Interviewer: The target is a DUF1499 domain-containing protein, with this sequence: MAQNIPNNPLPPCPVTPNCVRTSRNFDVGMDKLFGALSQIFEKEAHSYEVLDPKRIEIHAIYRIPVFGFKDDVDVILEEADGQTTIFIRSASRLGAYDLGVNKRRVNRIFRKLGSRI

The binder is a helical minibinder of 93 residues, starting as: SEEEKQDAINDKEELALEKLVKEGKATLANKIQLFQLYVLMIFKTHREESKLIIKEYEEGYISEQEKEDEMKELHKDFIKFLIYAFDQLFINN

Co-folded model of the target and the binder:
Amino acid sequence: MAQNIPNNPLPPCPVTPNCVRTSRNFDVGMDKLFGALSQIFEKEAHSYEVLDPKRIEIHAIYRIPVFGFKDDVDVILEEADGQTTIFIRSASRLGAYDLGVNKRRVNRIFRKLGSRI
Amino acid sequence: SEEEKQDAINDKEELALEKLVKEGKATLANKIQLFQLYVLMIFKTHREESKLIIKEYEEGYISEQEKEDEMKELHKDFIKFLIYAFDQLFINN
Repeated sequence: MAQNIPNNPLPPCPVTPNCVRTSRNFDVGMDKLFGALSQIFEKEAHSYEVLDPKRIEIHAIYRIPVFGFKDDVDVILEEADGQTTIFIRSASRLGAYDLGVNKRRVNRIFRKLGSRI
Repeated sequence: SEEEKQDAINDKEELALEKLVKEGKATLANKIQLFQLYVLMIFKTHREESKLIIKEYEEGYISEQEKEDEMKELHKDFIKFLIYAFDQLFINN
């Protein structure tokens, strides 16, 4: 594979299956990808927060209406050569097993980003 | 809503019962109660995940085959969790 994708800067997942950590490159600039991601979080996340002034680190909280489940979604965006890589980690705060919720959420975010840019 | 209030109560009770299990202090009644809470959790999670999969299909993000595959995986996750929870509470204390 000739892709030059940098190492994911987000913390590794524990061995439990309730965490997904991955990345994807999109052929758009950071502002466009951030705008699309913000629209997704506005509609779907319980809350989200931009952690720095350049909007390259985002933390979202997703709440599944089951026993107050809260999942943390952490994102770092890195732009290079007119393209932007999204690094994403989606992890449940409780339980060892998430019924695949975190994996499906990340896949859904990537699909919706692709349709909005 | 009344469901959200009940979910919050159930979450607190689940955490308390899990602590008793970890500490080796759970009675059989405690383990049965915890398993009942797990069953409620997994049914509600299955319901909500099914709705999300169907919505993605209806909105054109996934094919019919992808929808069917994701529903099968969700069912497998449902069964796997029930077996795991039963084993942890009643077999491998």

What is the site like?

Designer: Target loops present hydrophobic side chains, including V66, F67, F69, L94, Y97 and L99. Beside them runs a positively charged helical stretch bearing R104, R108, R111 and K112. All structures and binding changes here are computed rather than measured in a lab. Each variant is compared with the parent, the best design so far.

Interviewer: Binder F81, in helix 3, rests against target Y97 and L99. In what direction, if any, would F81L move binding?

Designer: Downward, in the prediction. The variant has no reliable bound pose, so there are no new contacts to explain why.

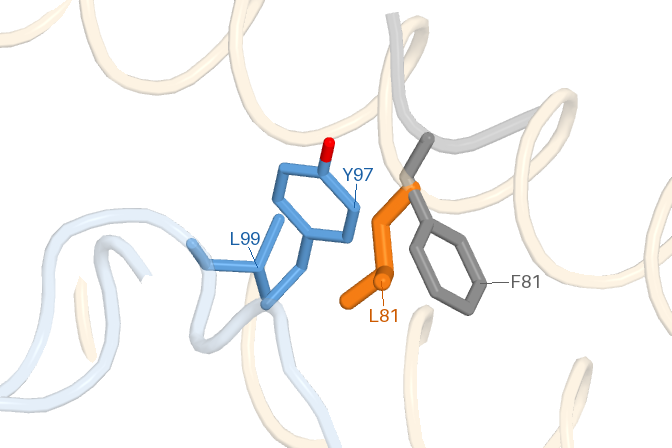
F81L with target Y97 and L99, the old side chain in gray, the new in orange and target residues in blue. In every panel, a dashed line is a polar contact in that particular model; only those that persist from model to model count as bonds in the text.

Interviewer: Binder E4, in helix 1, has no stable contact with the target. Does E4A cost us anything?

Designer: No cost; predicted binding holds. Alanine makes no lasting contact either, which probably explains the tolerance. Binder E56 gains a salt bridge to target R108, but the parent stays.

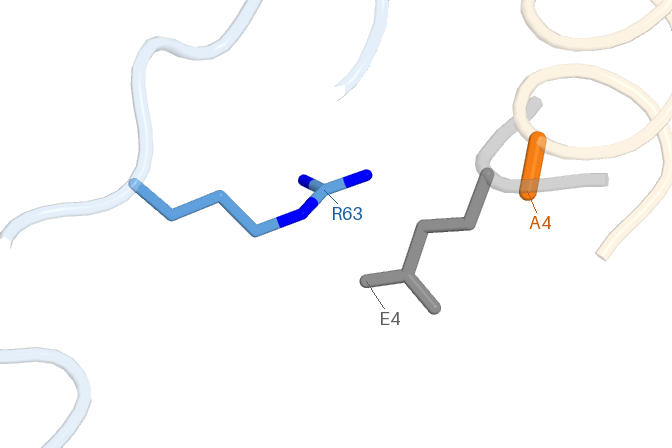
E4A with target R63.

Interviewer: Binder L15, also in helix 1, touches target L94. Is L15M deleterious?

Designer: No, it is predicted to be about neutral, and is not kept. Methionine loses the contact, suggesting that it contributes little.

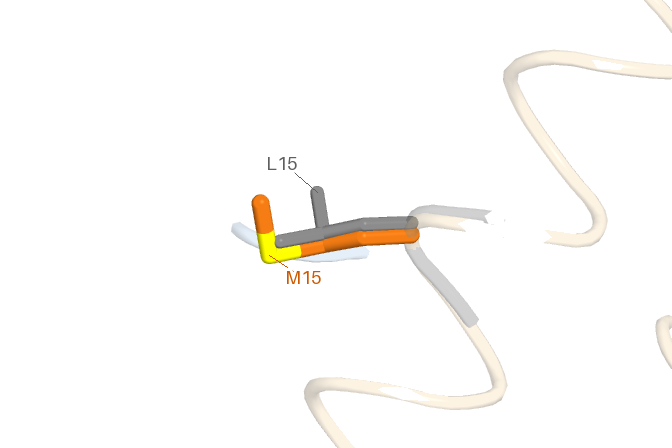
L15M, with the old binder overlaid on the new pose and no target residue near enough to draw.

Interviewer: In helix 2, binder E49 touches target V101 and forms a salt bridge with R104. Where does E49R land relative to the parent?

Designer: Below it in predicted binding, with no dependable pose. The charge reversal likely replaces attraction to target R104 with repulsion.

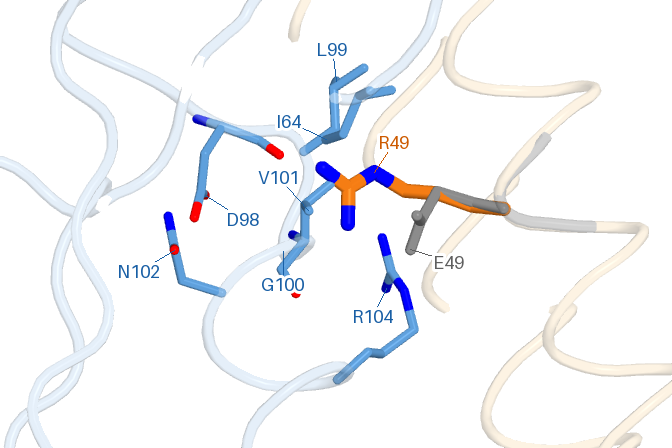
E49R overlaid on the parent's pose, with target residues including V101 and R104.

Interviewer: Binder K80, in helix 3, only grazes target Y97. How does K80I compare with the parent in affinity?

Designer: It matches closely in the model, so the parent stays. Isoleucine also just brushes the ring, apparently too lightly to matter.

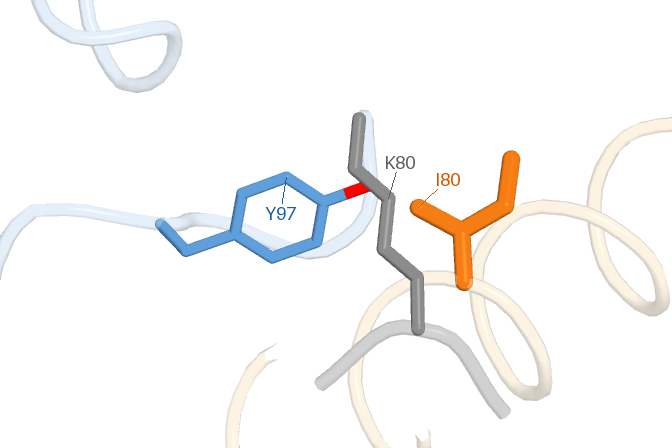
K80I with target Y97.

Interviewer: Binder E48, in helix 2, lies against target P65. Which way, if any, would E48W move binding?

Designer: Sharply upward, by prediction, and this becomes the parent. Tryptophan covers target I64 as well as P65, and its broad ring probably suits that nonpolar patch better than a carboxylate. Binder D11 and L37 also gain contacts with target G68 and F67, respectively.

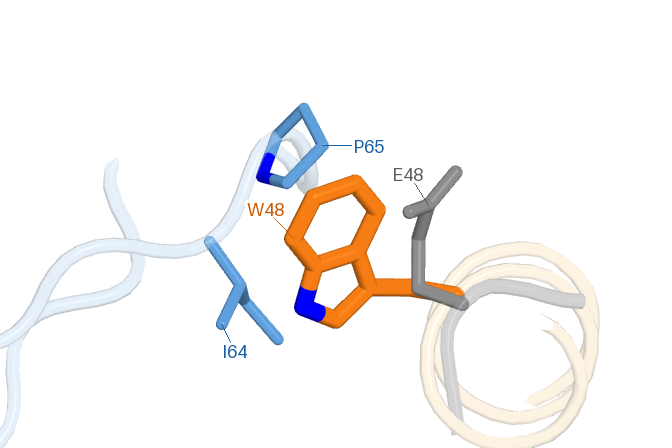
E48W with target I64 and P65.

Interviewer: One turn away, binder K44 touches target V66. Does K44A cost any binding?

Designer: Yes, predicted binding drops, so lysine stays. Alanine still reaches V66, and binder Y84 gains target Y97, but binder W48 loses target I64 and binder D11 loses target G68. Lysine's long chain may help seat this target loop.

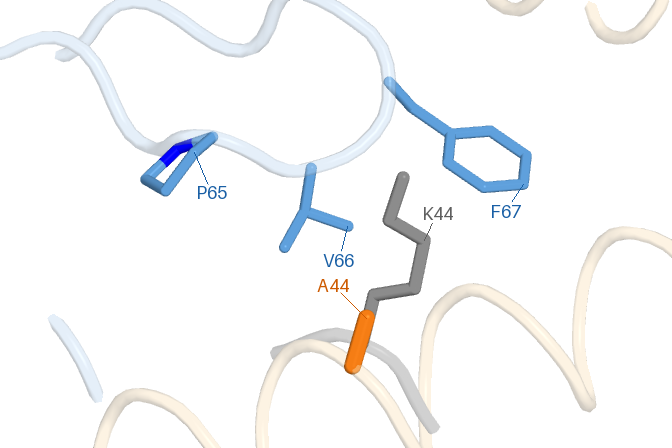
K44A with target P65, V66 and F67.

Interviewer: Binder D77, in helix 3, contacts target L99 and pairs with the charge of R104. Is D77L deleterious?

Designer: No, it is predicted to be advantageous, and is carried forward. Leucine gives up the salt bridge but keeps L99, plausibly as a better hydrophobic partner. Binder M41 and I53 gain contacts with target F69 and R104, respectively, and binder Y84 hydrogen-bonds to target Y97, while binder E49 loses a bridge to target R108.

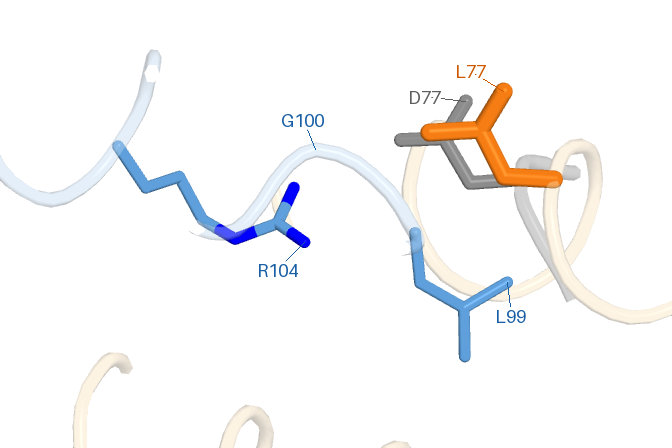
D77L with target L99, G100 and R104.

Interviewer: Binder W48 covers target I64 and P65. Where does W48Y land against the parent?

Designer: On par in the prediction, so tryptophan stays. Tyrosine keeps both contacts despite shifts elsewhere, suggesting that either aromatic ring can serve this patch.

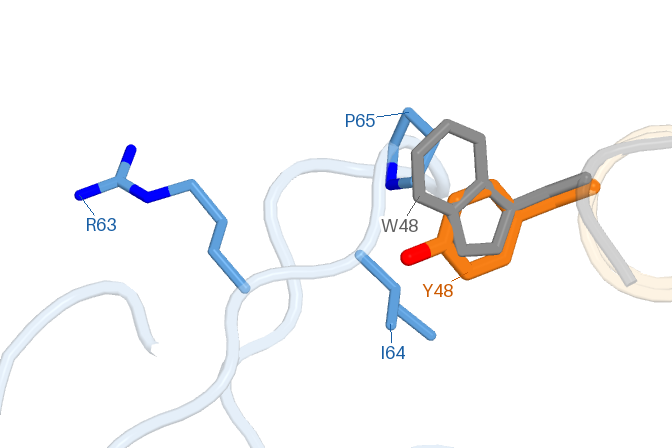
W48Y with target R63, I64 and P65.

Interviewer: Binder I62, in the loop between helices 2 and 3, leans on target R111. How does I62D compare in affinity?

Designer: It is predicted to fall far short of the parent, and has no trustworthy pose. Aspartate might seem a natural partner for arginine, but arginine also has a hydrocarbon stem, and nonpolar packing against it may be what matters here.

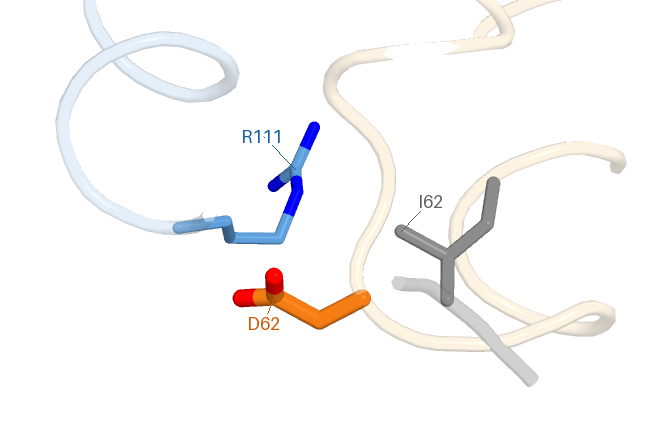
I62D overlaid on the parent's pose, with target R111.

Interviewer: Binder E56, in helix 2, touches target R108 and forms a salt bridge with R111. In what direction, if any, would E56D move binding?

Designer: No direction; predicted binding stays about level, and glutamate remains. Aspartate bridges to both arginines, while other contacts come and go around the target loops. Keeping the negative charge seems to matter more than its exact reach.

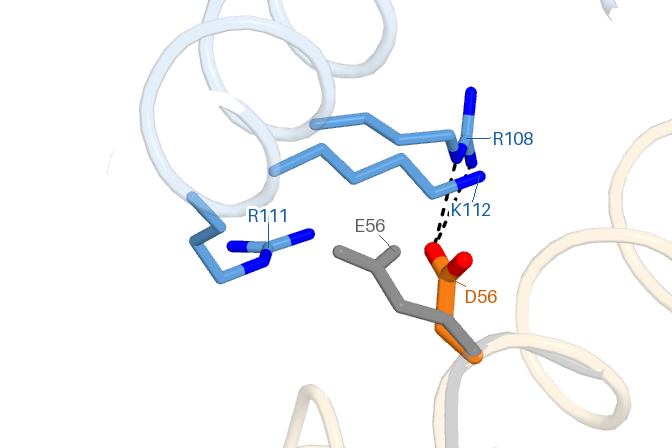
E56D with target R108, R111 and K112.

Interviewer: Does E56W, replacing that same partner of target R108 and R111, cost us anything?

Designer: Yes, a great deal of predicted binding, and it is set aside. No reliable pose emerges. Tryptophan removes the charge and may be too bulky to fit among the arginines.

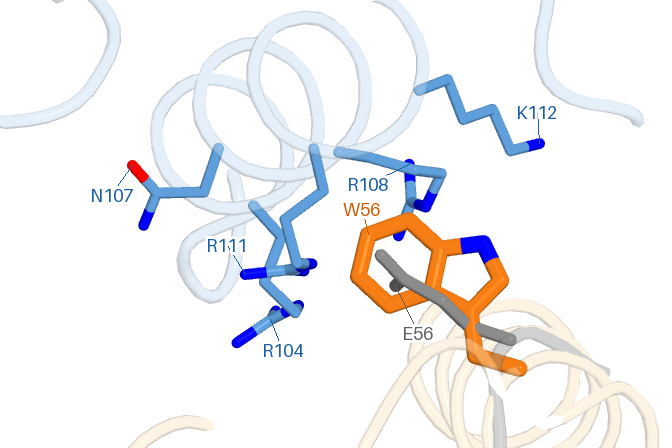
E56W overlaid on the parent's pose, with target residues including R108 and R111.

Interviewer: Binder E14, in helix 1, sits against target F67. Is E14M deleterious?

Designer: No, it improves modelled binding and joins the parent. Methionine reaches both target F67 and F69, although binder L37 loses its packing against F67. A flexible, nonpolar chain likely suits two phenyl rings better than an acid does.

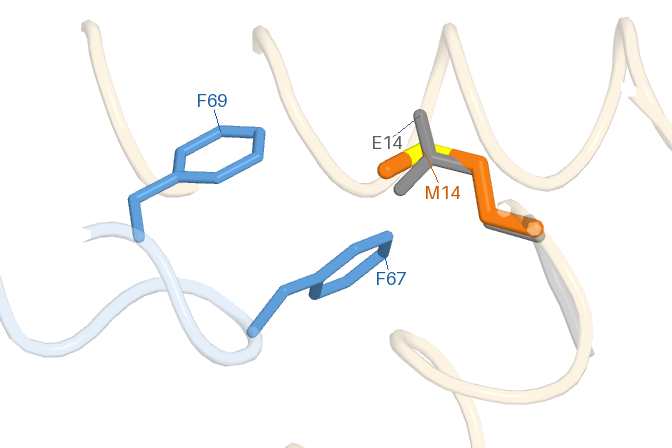
E14M with target F67 and F69.

Interviewer: Binder Q88, in helix 3, makes no consistent target contact. Where does Q88D land?

Designer: Level with the parent in predicted binding, and it is not kept. Aspartate merely skims target Y97, so the position is probably peripheral. New contacts elsewhere, including a salt bridge from binder D11 to target R93, bring no clear benefit.

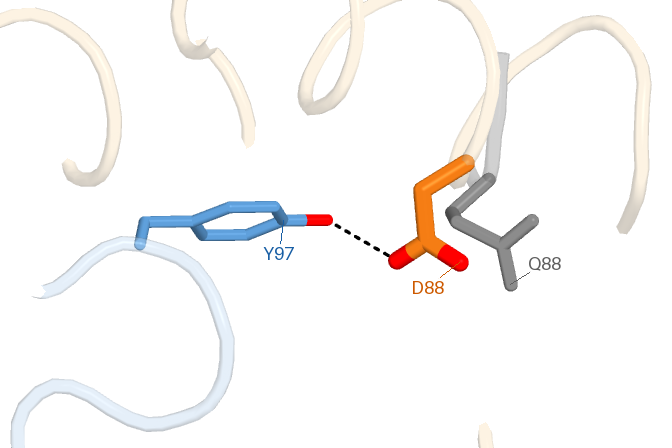
Q88D with target Y97.

Interviewer: With M14 in place, binder E56 still touches target R108 and pairs with R111. How does E56W compare with this parent?

Designer: Its predicted affinity again falls far short, with no dependable pose, so glutamate stays. Better packing at the target loop apparently cannot make up for losing a compact acid here.

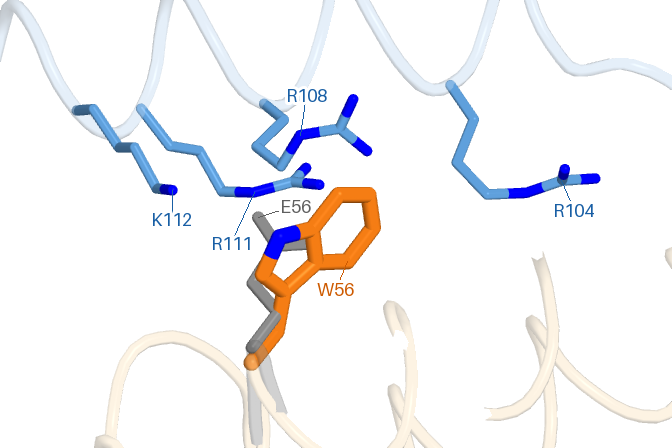
E56W overlaid on this parent's pose, with target R104, R108, R111 and K112.

Interviewer: Binder F81 now contacts only target Y97. Which way, if any, would F81A move binding?

Designer: Upward in the prediction, making this the parent. Alanine retains Y97. Binder D11 bridges to target R93, and binder M41 and K44 gain target L94 and F67, respectively, though binder D7 loses a hydrogen bond to the F67 backbone. A small side chain may let the surfaces settle together. Leucine's poorer result comes from a different parent, so size may not be the whole explanation.

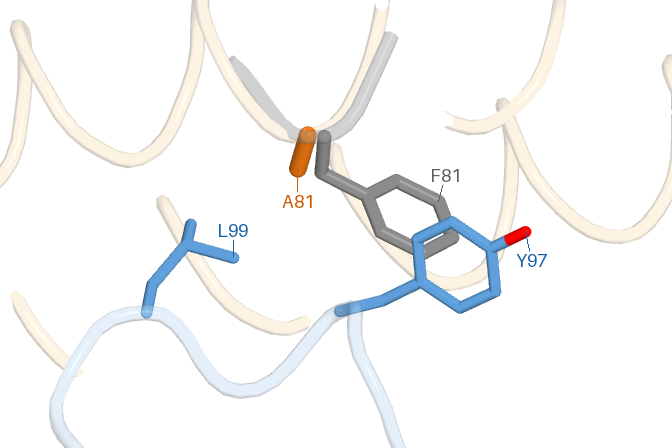
F81A with target Y97 and L99.

Interviewer: Binder L37, in helix 2, now has only a glancing contact with target F67. Does L37A cost anything?

Designer: Yes, the predicted loss is large, so leucine stays. Alanine has no stable target contact. Binder K44 loses target F67 and binder D7 loses its hydrogen bond to the target G68 backbone, while other contacts form. These shifts hardly explain so large a drop; leucine may brace the binder's own helices.

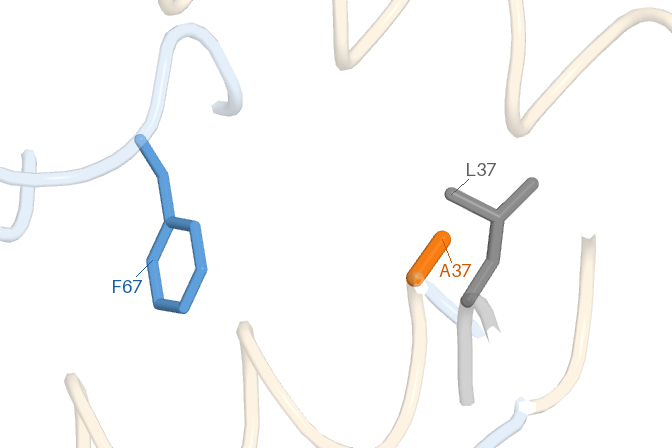
L37A with target F67.

Interviewer: Binder M41, in helix 2, touches target V66, F67, F69, L94 and Y97. Is M41R deleterious?

Designer: Yes, deleterious to computed binding, and it is not kept. Arginine holds V66 and F67 but loses the rest, and the contacts of binder D7 and D11 rearrange. A charged tip probably fits poorly among these hydrophobic side chains.

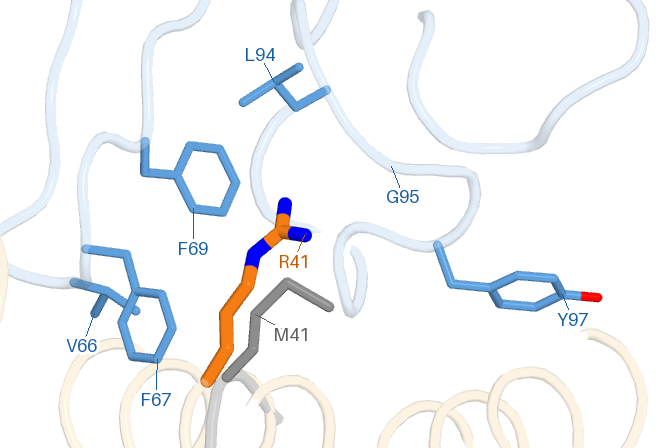
M41R with target residues including V66, F67, F69, L94 and Y97.

Interviewer: One turn along, binder T45 meets target L99. Where does T45I land relative to the parent?

Designer: On par in predicted binding, so threonine stays. Isoleucine adds target V66 and L94, but binder M41 loses V66, and binder D7 shifts its hydrogen bond from the backbone of target G68 to that of F67. Packing seems to be redistributed rather than improved.

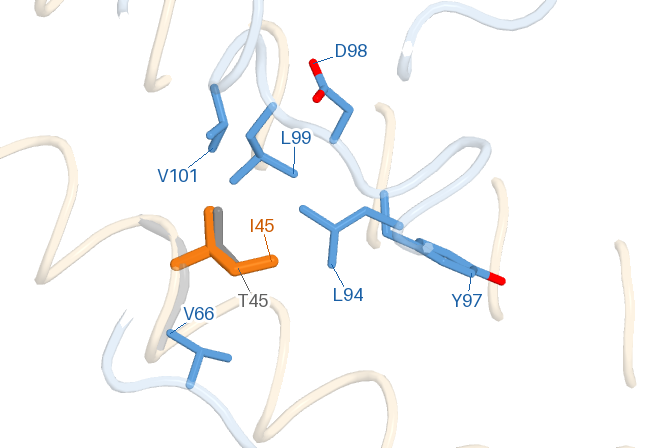
T45I with target residues including V66, L94 and L99.

Interviewer: Which design ranks highest overall?

Designer: The one carrying E14M, E48W, D77L and F81A, which has a confidently modelled interface and is predicted to bind far better than the start. Its sequence is: SEEEKQDAINDKEMLALEKLVKEGKATLANKIQLFQLYVLMIFKTHRWESKLIIKEYEEGYISEQEKEDEMKELHKLFIKALIYAFDQLFINN

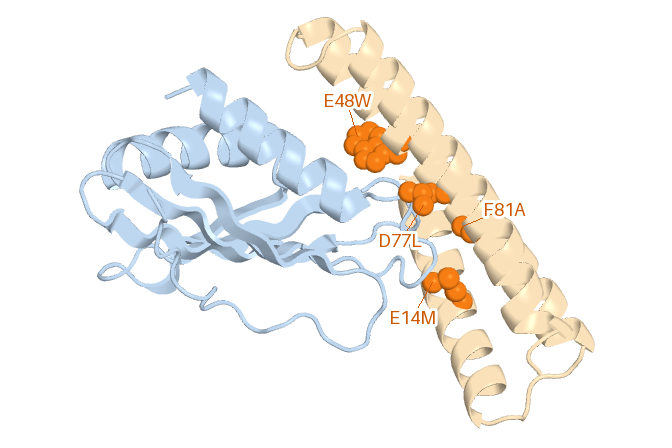
The whole final complex, with the target in pale blue, the binder in pale orange and the side chains that differ from the start as orange spheres.

Interviewer: What does this target want from a binder?

Designer: Against the target loops, the predictions favor nonpolar surfaces. That means an aromatic ring at binder position 48 for target I64 and P65, methionines at binder 14 and 41 around target F67 and F69, and leucine at binder 77 for target L99. With those in place, they favor alanine at binder 81 against target Y97. They also favor keeping binder L37 and K44, whose direct contacts understate their apparent value.

Along the target's charged helix, they favor acids: binder E49 for target R104, and glutamate or aspartate at binder 56 for target R108 and R111, with the nonpolar binder I62 also against R111.

The binder changes they disfavor are arginine at 41 or 49, tryptophan at 56, aspartate at 62, alanine at 37 or 44 and, at least in the starting design, leucine at 81.